Mutating a minibinder against a MarR family regulator

The starting design is a 63-residue minibinder with three helices. It lays the first two against a mostly helical surface of its target, a MarR family transcriptional regulator from Paludibacterium.

Target sequence: MSSQYERFSEALIHLLKNWRSALDTRFRPFGLSQARWHVLLKLLRANQMLAQCDLALRVGIEPASLVRLLDALEREGLVRREADPQDRRAKRVSLTDAGHALALELAAIADVMRTELLANVSPEALTQTIEVLELLERQAASLQERDAGHND

Starting design: MNPFLKLMLFAFLYRISMYSDDEDDAAVAYDLMNRVADAKSSEEFDSVYNQARKRFYGEDANQ

Structure prediction before any mutation:
């Protein structure tokens, strides 16, 4: 049991480490930080204007951190921000034409990398892995709610 | 060394390296993340843990 737990932990650590390194190598020529190209890819996938709070949720970062990333991307001409027509205090974000062209290049590279990563994984093995990861995600969420004191 | 603590420290540093808006923090986190991934002893782990705490948590935040 503890040996399997160690193997699980080591496999996750080294998967993520190696993936991070591969992404860095492939995206370095574009001169963007990891955080910045993640924002561009999320906007591309949405294919529409998003409220900044929704984008922060999709990227998985704090709203204040997103604002700083968007400031940089806007200065580079890759995104634009507009006041929300229904709430002038809220901002909505979209890609510029240059941002969209760049995001398409990044997405194509990411798609090739994902294909390479999964090339020797059978559909059955992938399905089983996804099911296990989804179960673990639900169990972790349950532990978090319990620690918040909701189930005393 | 506790494998769960290694995984949690790694995940914390990984997230900073990938998503931080501060490029200096991201670079420091990237270095520490690689070092904890390769750590083979409690001493190596503790060194990374203490540096991560000093940079990203309590000691700087409490000043």

On the binder's first helix, Leu7, Phe10 and Tyr14 cover a stretch of target helix that includes Ile13, Leu16 and Arg20, while Tyr19 reaches target His38, Val59 and Ile61. Asp21, in the following loop, pairs with target Arg68, and the second helix rests on target Lys17 and Arg20.

Structures and binding changes alike are computed predictions, scored without any laboratory measurement. Each mutant is compared with the parent sequence, the best design so far. Residues belong to the binder unless marked as the target's.

1. Leu7Arg/Tyr19Phe/Ser20Asp makes predicted binding far weaker. In the parent, Leu7 lies against target Ser9, Leu12 and Ile13, and Ser20 grazes target Ala35. The mutant cannot be placed reliably. A charge in leucine's largely nonpolar site is a plausible cause, but the three mutations are not separated.

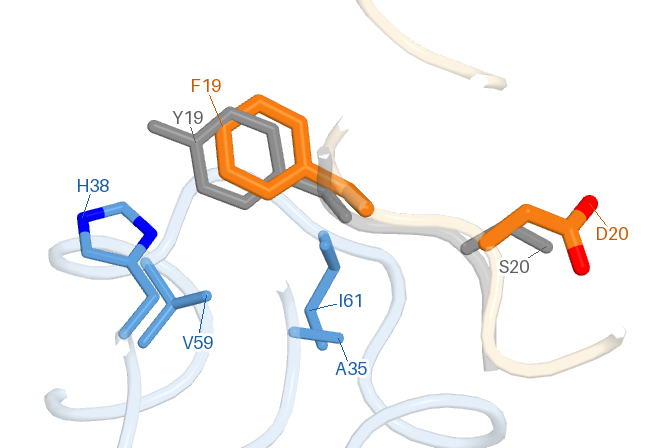
Tyr19Phe and Ser20Asp are shown with old side chains in gray, new ones in orange, and target Ala35, His38, Val59 and Ile61 in blue. Dashes in these pictures mark polar contacts in a single prediction; the description keeps to bonds found in a majority of the models.

2. Ala11Leu/Gln51Glu has higher predicted affinity and becomes the parent sequence. Leu11 brushes target Leu16, where alanine had no lasting contact. Position 51, on the third helix, stays off the target, and Phe4 loses its contact with target Tyr5. Leucine may fill a little space, though these contacts hardly explain the gain.

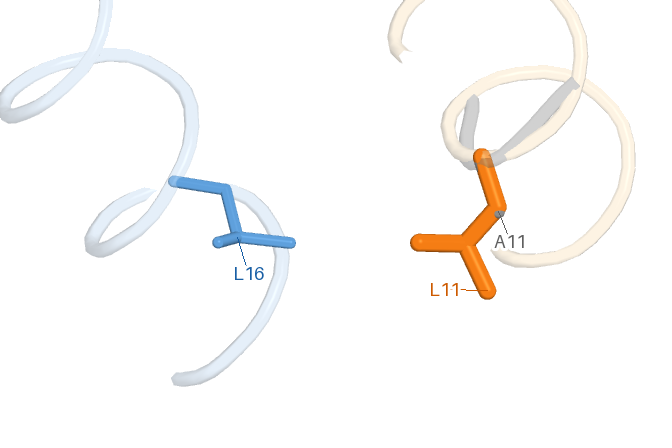
Ala11Leu is shown beside target Leu16.

3. Tyr57Pro/Asp60Gly leaves predicted binding about the same. Neither loop position holds the target before or after, although Phe4 regains target Tyr5. The parent is kept.

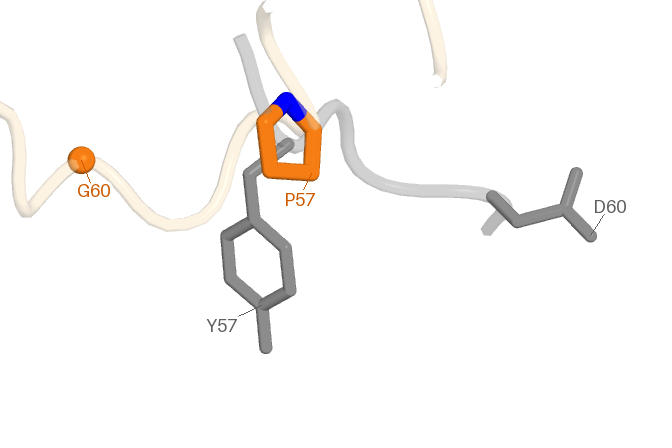
Tyr57Pro and Asp60Gly appear with no target residue close enough to draw.

4. Ser47Ala/Val48Ile/Asn50Asp is predicted to be harmless, but brings no clear gain and is not carried forward. All three positions sit on the third helix, where neither the old nor the new side chains engage the target.

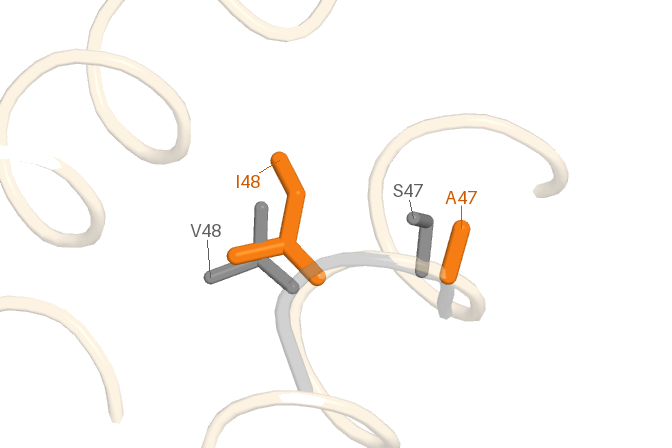
Ser47Ala and Val48Ile are shown without any nearby target residue.

5. With Phe10Ile/Tyr19Trp/Asp21Glu, predicted affinity is much lower. The parent's Phe10 spans target Ile13, Leu16 and Lys17, Tyr19 fits beside target His38, and Asp21 bonds to target Ser65 and Arg68. Resizing all three side chains leaves no trustworthy binding arrangement, and any of them could be responsible.

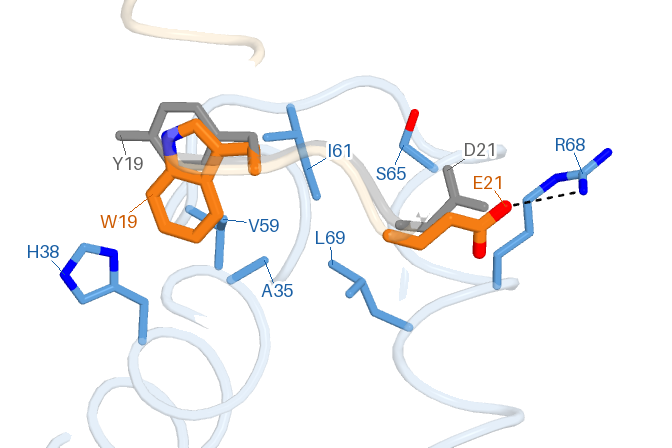
Tyr19Trp and Asp21Glu are shown near target His38, Ile61, Ser65 and Arg68.

6. Leu7Tyr/Asp38Gly is far inferior by the score. Leu7 normally touches target Leu12 and Ile13, and Asp38 forms a salt bridge with target Lys17. The mutant's placement is uncertain, but tyrosine may crowd the first site, and glycine cannot supply the charge for the second.

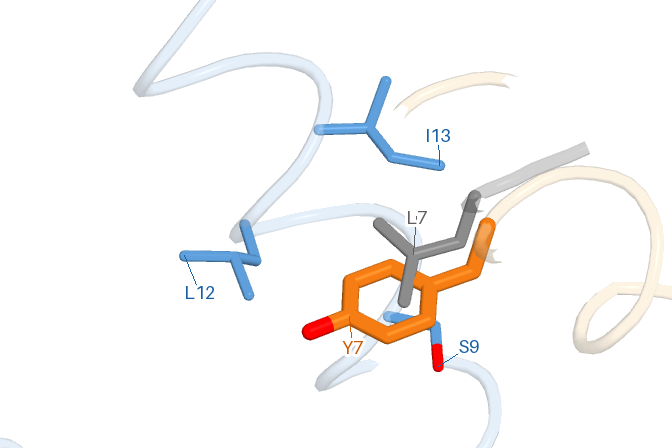
Leu7Tyr appears with target Ser9, Leu12 and Ile13.

7. Phe10Leu/Ala37Gly is predicted to be very harmful. Leu10 keeps target Ile13 and Leu16 but loses target Lys17, which Met33 now touches. Position 37 only skims the target in either form. Leucine may cover this patch less well than a broad ring, and glycine may loosen the second helix.

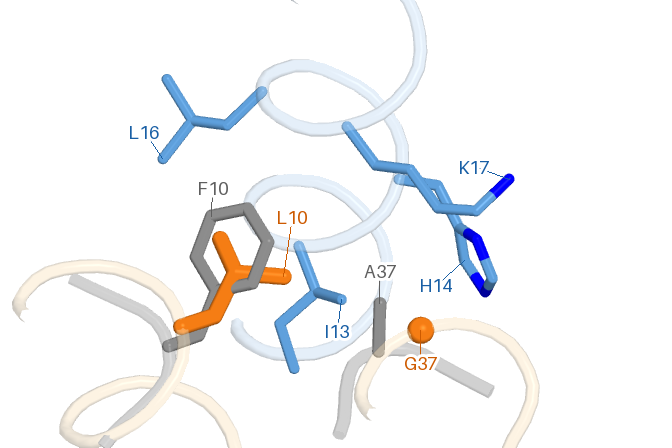
Phe10Leu and Ala37Gly are shown with target Ile13, His14, Leu16 and Lys17.

8. Predicted binding is much weaker for Leu11Val/Ser17Ala/Arg53Glu. No dependable pose emerges. Alanine lacks the hydroxyl with which Ser17 hydrogen-bonds to target Arg20, and valine shortens the side chain that brushes target Leu16. These seem likelier causes than the charge reversal at position 53, which lies outside the parent's interface.

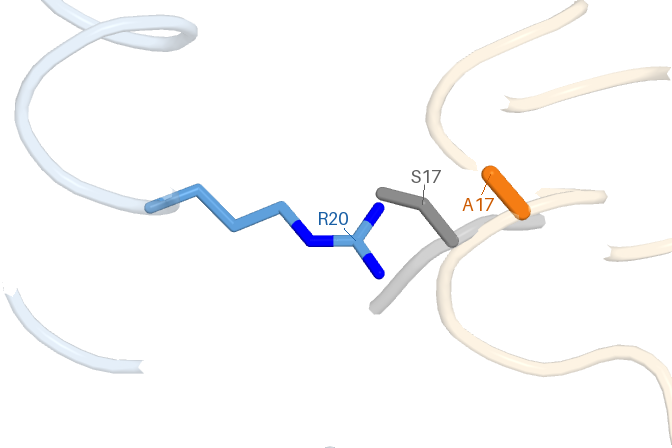
Ser17Ala is shown next to target Arg20.

9. Tyr14Met/Asn34Gln has far lower predicted affinity. Met14 retains target Leu16 but gives up target Arg20, while Gln34 touches target Lys17 as asparagine does. Met18 and Met33 also lose target Arg20, and Asp21 loses target Leu69. The tyrosine ring may help hold that arginine where its neighbors can reach it.

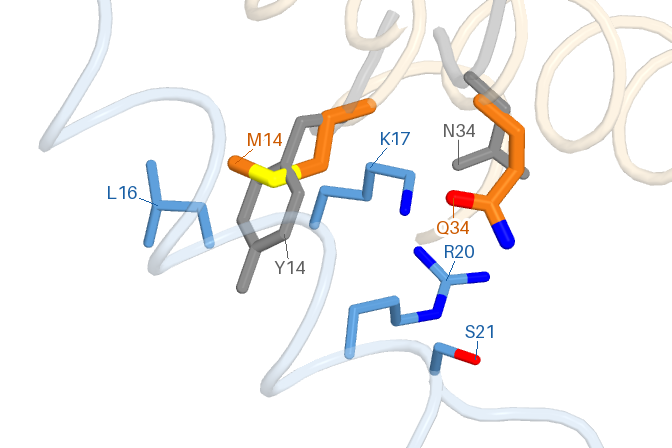
Tyr14Met and Asn34Gln appear with target Leu16, Lys17, Arg20 and Ser21.

10. By the score, Leu7Tyr/Asp21Thr is greatly inferior. Threonine cannot reproduce the salt bridge from Asp21 to target Arg68, and a bulky ring again replaces the leucine beside target Leu12 and Ile13. As in mutant 6, no convincing pose is found, but neither mutant tests Tyr7 alone.

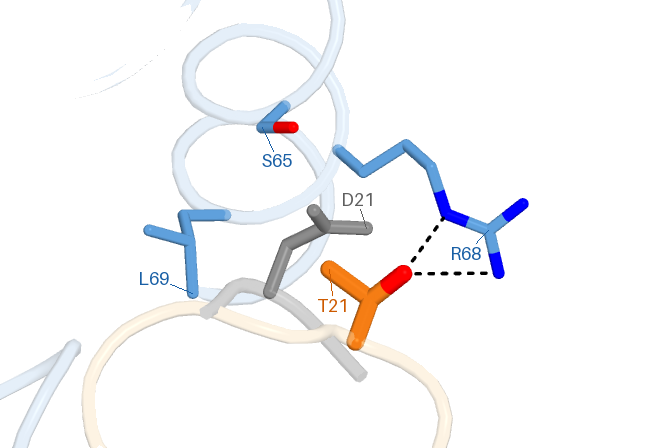
Asp21Thr is shown with target Ser65, Arg68 and Leu69.

11. Tyr19Phe/Asn34Lys/Asn62Arg gives stronger predicted binding, and all three mutations join the parent sequence. Phe19 keeps target His38 and Ile61 but releases target Val59. Lys34 still meets target Lys17, and position 62 remains out of contact. Elsewhere, Tyr30 gains a hydrogen bond to target Ser21 and Met33 reaches target Lys17, suggesting a better-seated second helix, though no single mutation can be credited. Tyr19Phe now looks an unlikely sole cause of the loss in mutant 1.

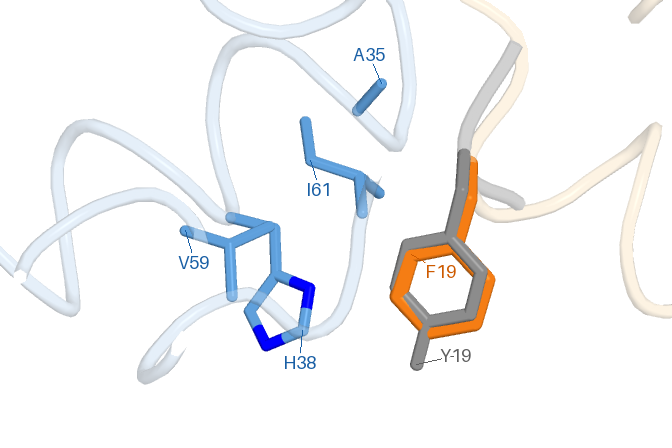
Tyr19Phe appears among target Ala35, His38, Val59 and Ile61.

12. Phe10Leu/Ser20Asn/Tyr30Asp is predicted to be severely harmful. Its contacts cannot be assigned with confidence. Ser20 only grazes target Ala35 in the parent, so suspicion falls on the two lost rings. Tyr30 rests on target Arg20, Ser21 and Asp24, and an aspartate there would offer less surface and might repel target Asp24.

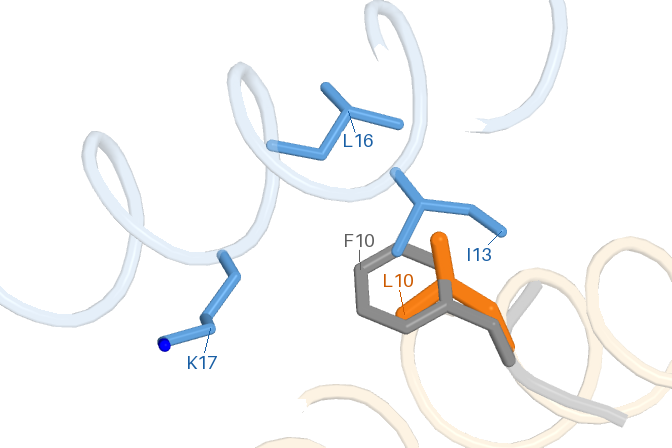
Phe10Leu, overlaid on the parent's pose, is shown with target Ile13, Leu16 and Lys17.

13. For Lys6His/Phe10Gln/Asp38Tyr, predicted affinity is far lower. The mutations remove the charged partners of target Glu10 and Lys17 and put a polar amide in place of the ring covering target Ile13 and Leu16. Any of these losses could explain why the mutant has no well-defined placement.

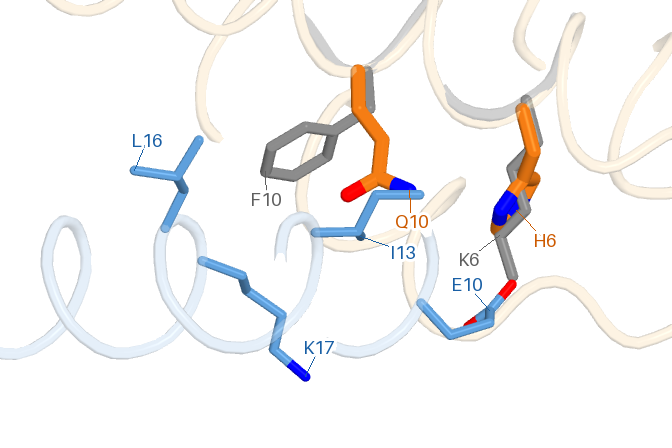
Phe10Gln and Lys6His, overlaid on the parent's pose, appear with target Glu10, Ile13, Leu16 and Lys17.

14. Lys6Ala/Phe19Tyr/Tyr30Leu makes predicted binding much weaker. Ala6 loses the salt bridge to target Glu10, and Leu30 keeps target Arg20 but not target Ser21 or Asp24. Tyr14, Met18 and Glu23 also shed contacts. Tyr19 recovers target Val59 and is tolerated in earlier parents, so the other two mutations probably cost more.

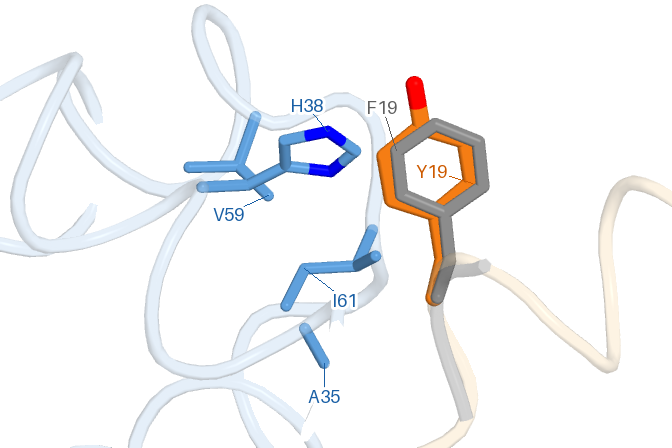
Phe19Tyr is shown with target Ala35, His38, Val59 and Ile61.

15. Tyr14Leu/Glu23Gln/Ala37Tyr proves far inferior by the score. It removes the ring beside target Arg20 and the charge paired with target Arg36. Ala37 sits close enough for its backbone to hydrogen-bond with target His14, so tyrosine may not fit there. Without a reliable pose, these remain possibilities.

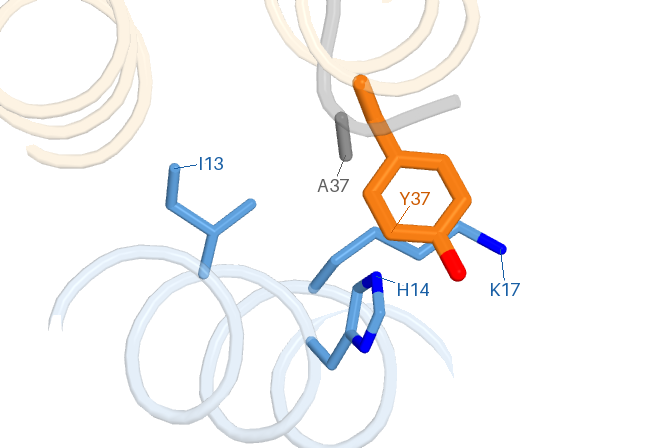
Ala37Tyr appears beside target Ile13, His14 and Lys17.

16. Arg15Ala/Asp21Ala has lower predicted affinity. Ala15 loses the hydrogen bond to the backbone of target Gly60. Ala21 touches target Ile61 and Ser65 but makes none of aspartate's polar bonds. Met18 also lets go of target Gln34 and Ala35, and Phe19 of target Ile61. A new hydrogen bond from Glu23 to target Ser33 apparently does not compensate.

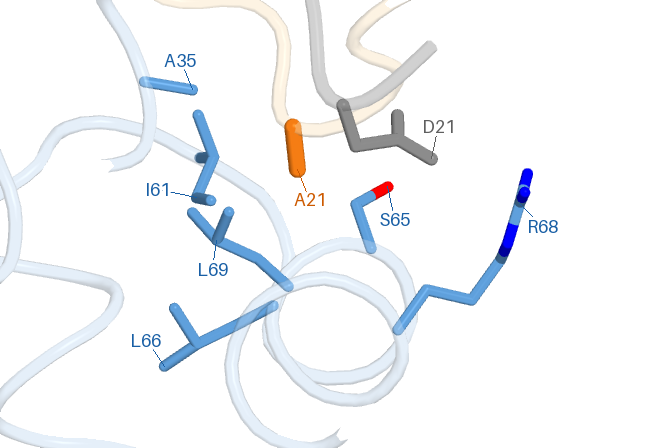
Asp21Ala is shown near target Ile61, Ser65, Arg68 and Leu69.

17. Asp21Val/Tyr30Gly is predicted to be very harmful. Val21 still lies against target Ser65, Arg68 and Leu69, but without the hydrogen bond or salt bridge, and Gly30 has no lasting contact. Tyr14 and the Ser17 backbone lose target Arg20, and Met18 loses target Leu23, suggesting that the disturbance spreads to the center of the interface.

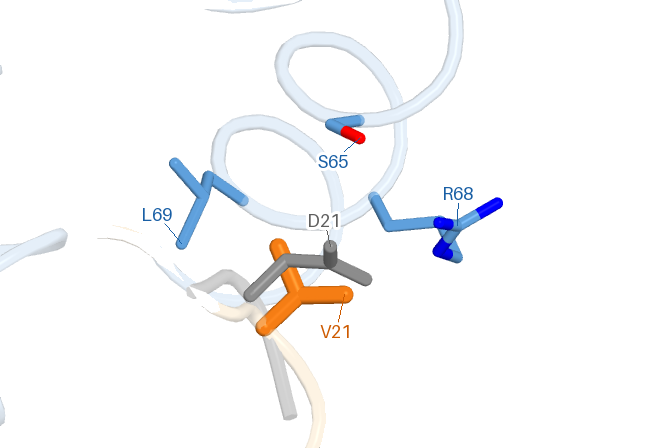
Asp21Val appears with target Ser65, Arg68 and Leu69.

The best design overall is mutant 11, which carries Ala11Leu/Tyr19Phe/Asn34Lys/Gln51Glu/Asn62Arg. Its predicted binding is far stronger than that of the starting design, and its interface is modelled with confidence.

Final design: MNPFLKLMLFLFLYRISMFSDDEDDAAVAYDLMKRVADAKSSEEFDSVYNEARKRFYGEDARQ

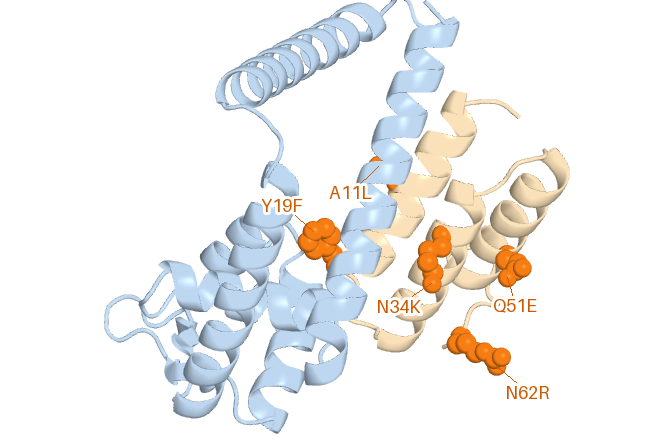
The final complex shows the target in pale blue and the binder in pale orange, with side chains that differ from the start as orange spheres.

What does this target want from a binder? The predictions favor aromatic side chains along the target helix that bears Ile13, Leu16, Lys17 and Arg20. The binder supplies Phe10, Tyr14 and Tyr30, supported by leucines at 7 and 11 and methionines at 18 and 33. Beside target His38 and Ile61, position 19 accepts tyrosine or phenylalanine, with the latter in the best design.

Around that core, the predictions favor complementary charges: Lys6 for target Glu10, Asp21 for target Arg68, Glu23 for target Arg36 and Asp38 for target Lys17. They also favor keeping the hydrogen bonds of Arg15 and Ser17, and a small alanine at 37. Because the mutations come in groups, each of these preferences is an inference. On that evidence, avoid trading the central rings for aliphatic or polar side chains, removing the paired charges, or putting charge or bulk at position 7. The third helix and the tail appear to leave the most freedom.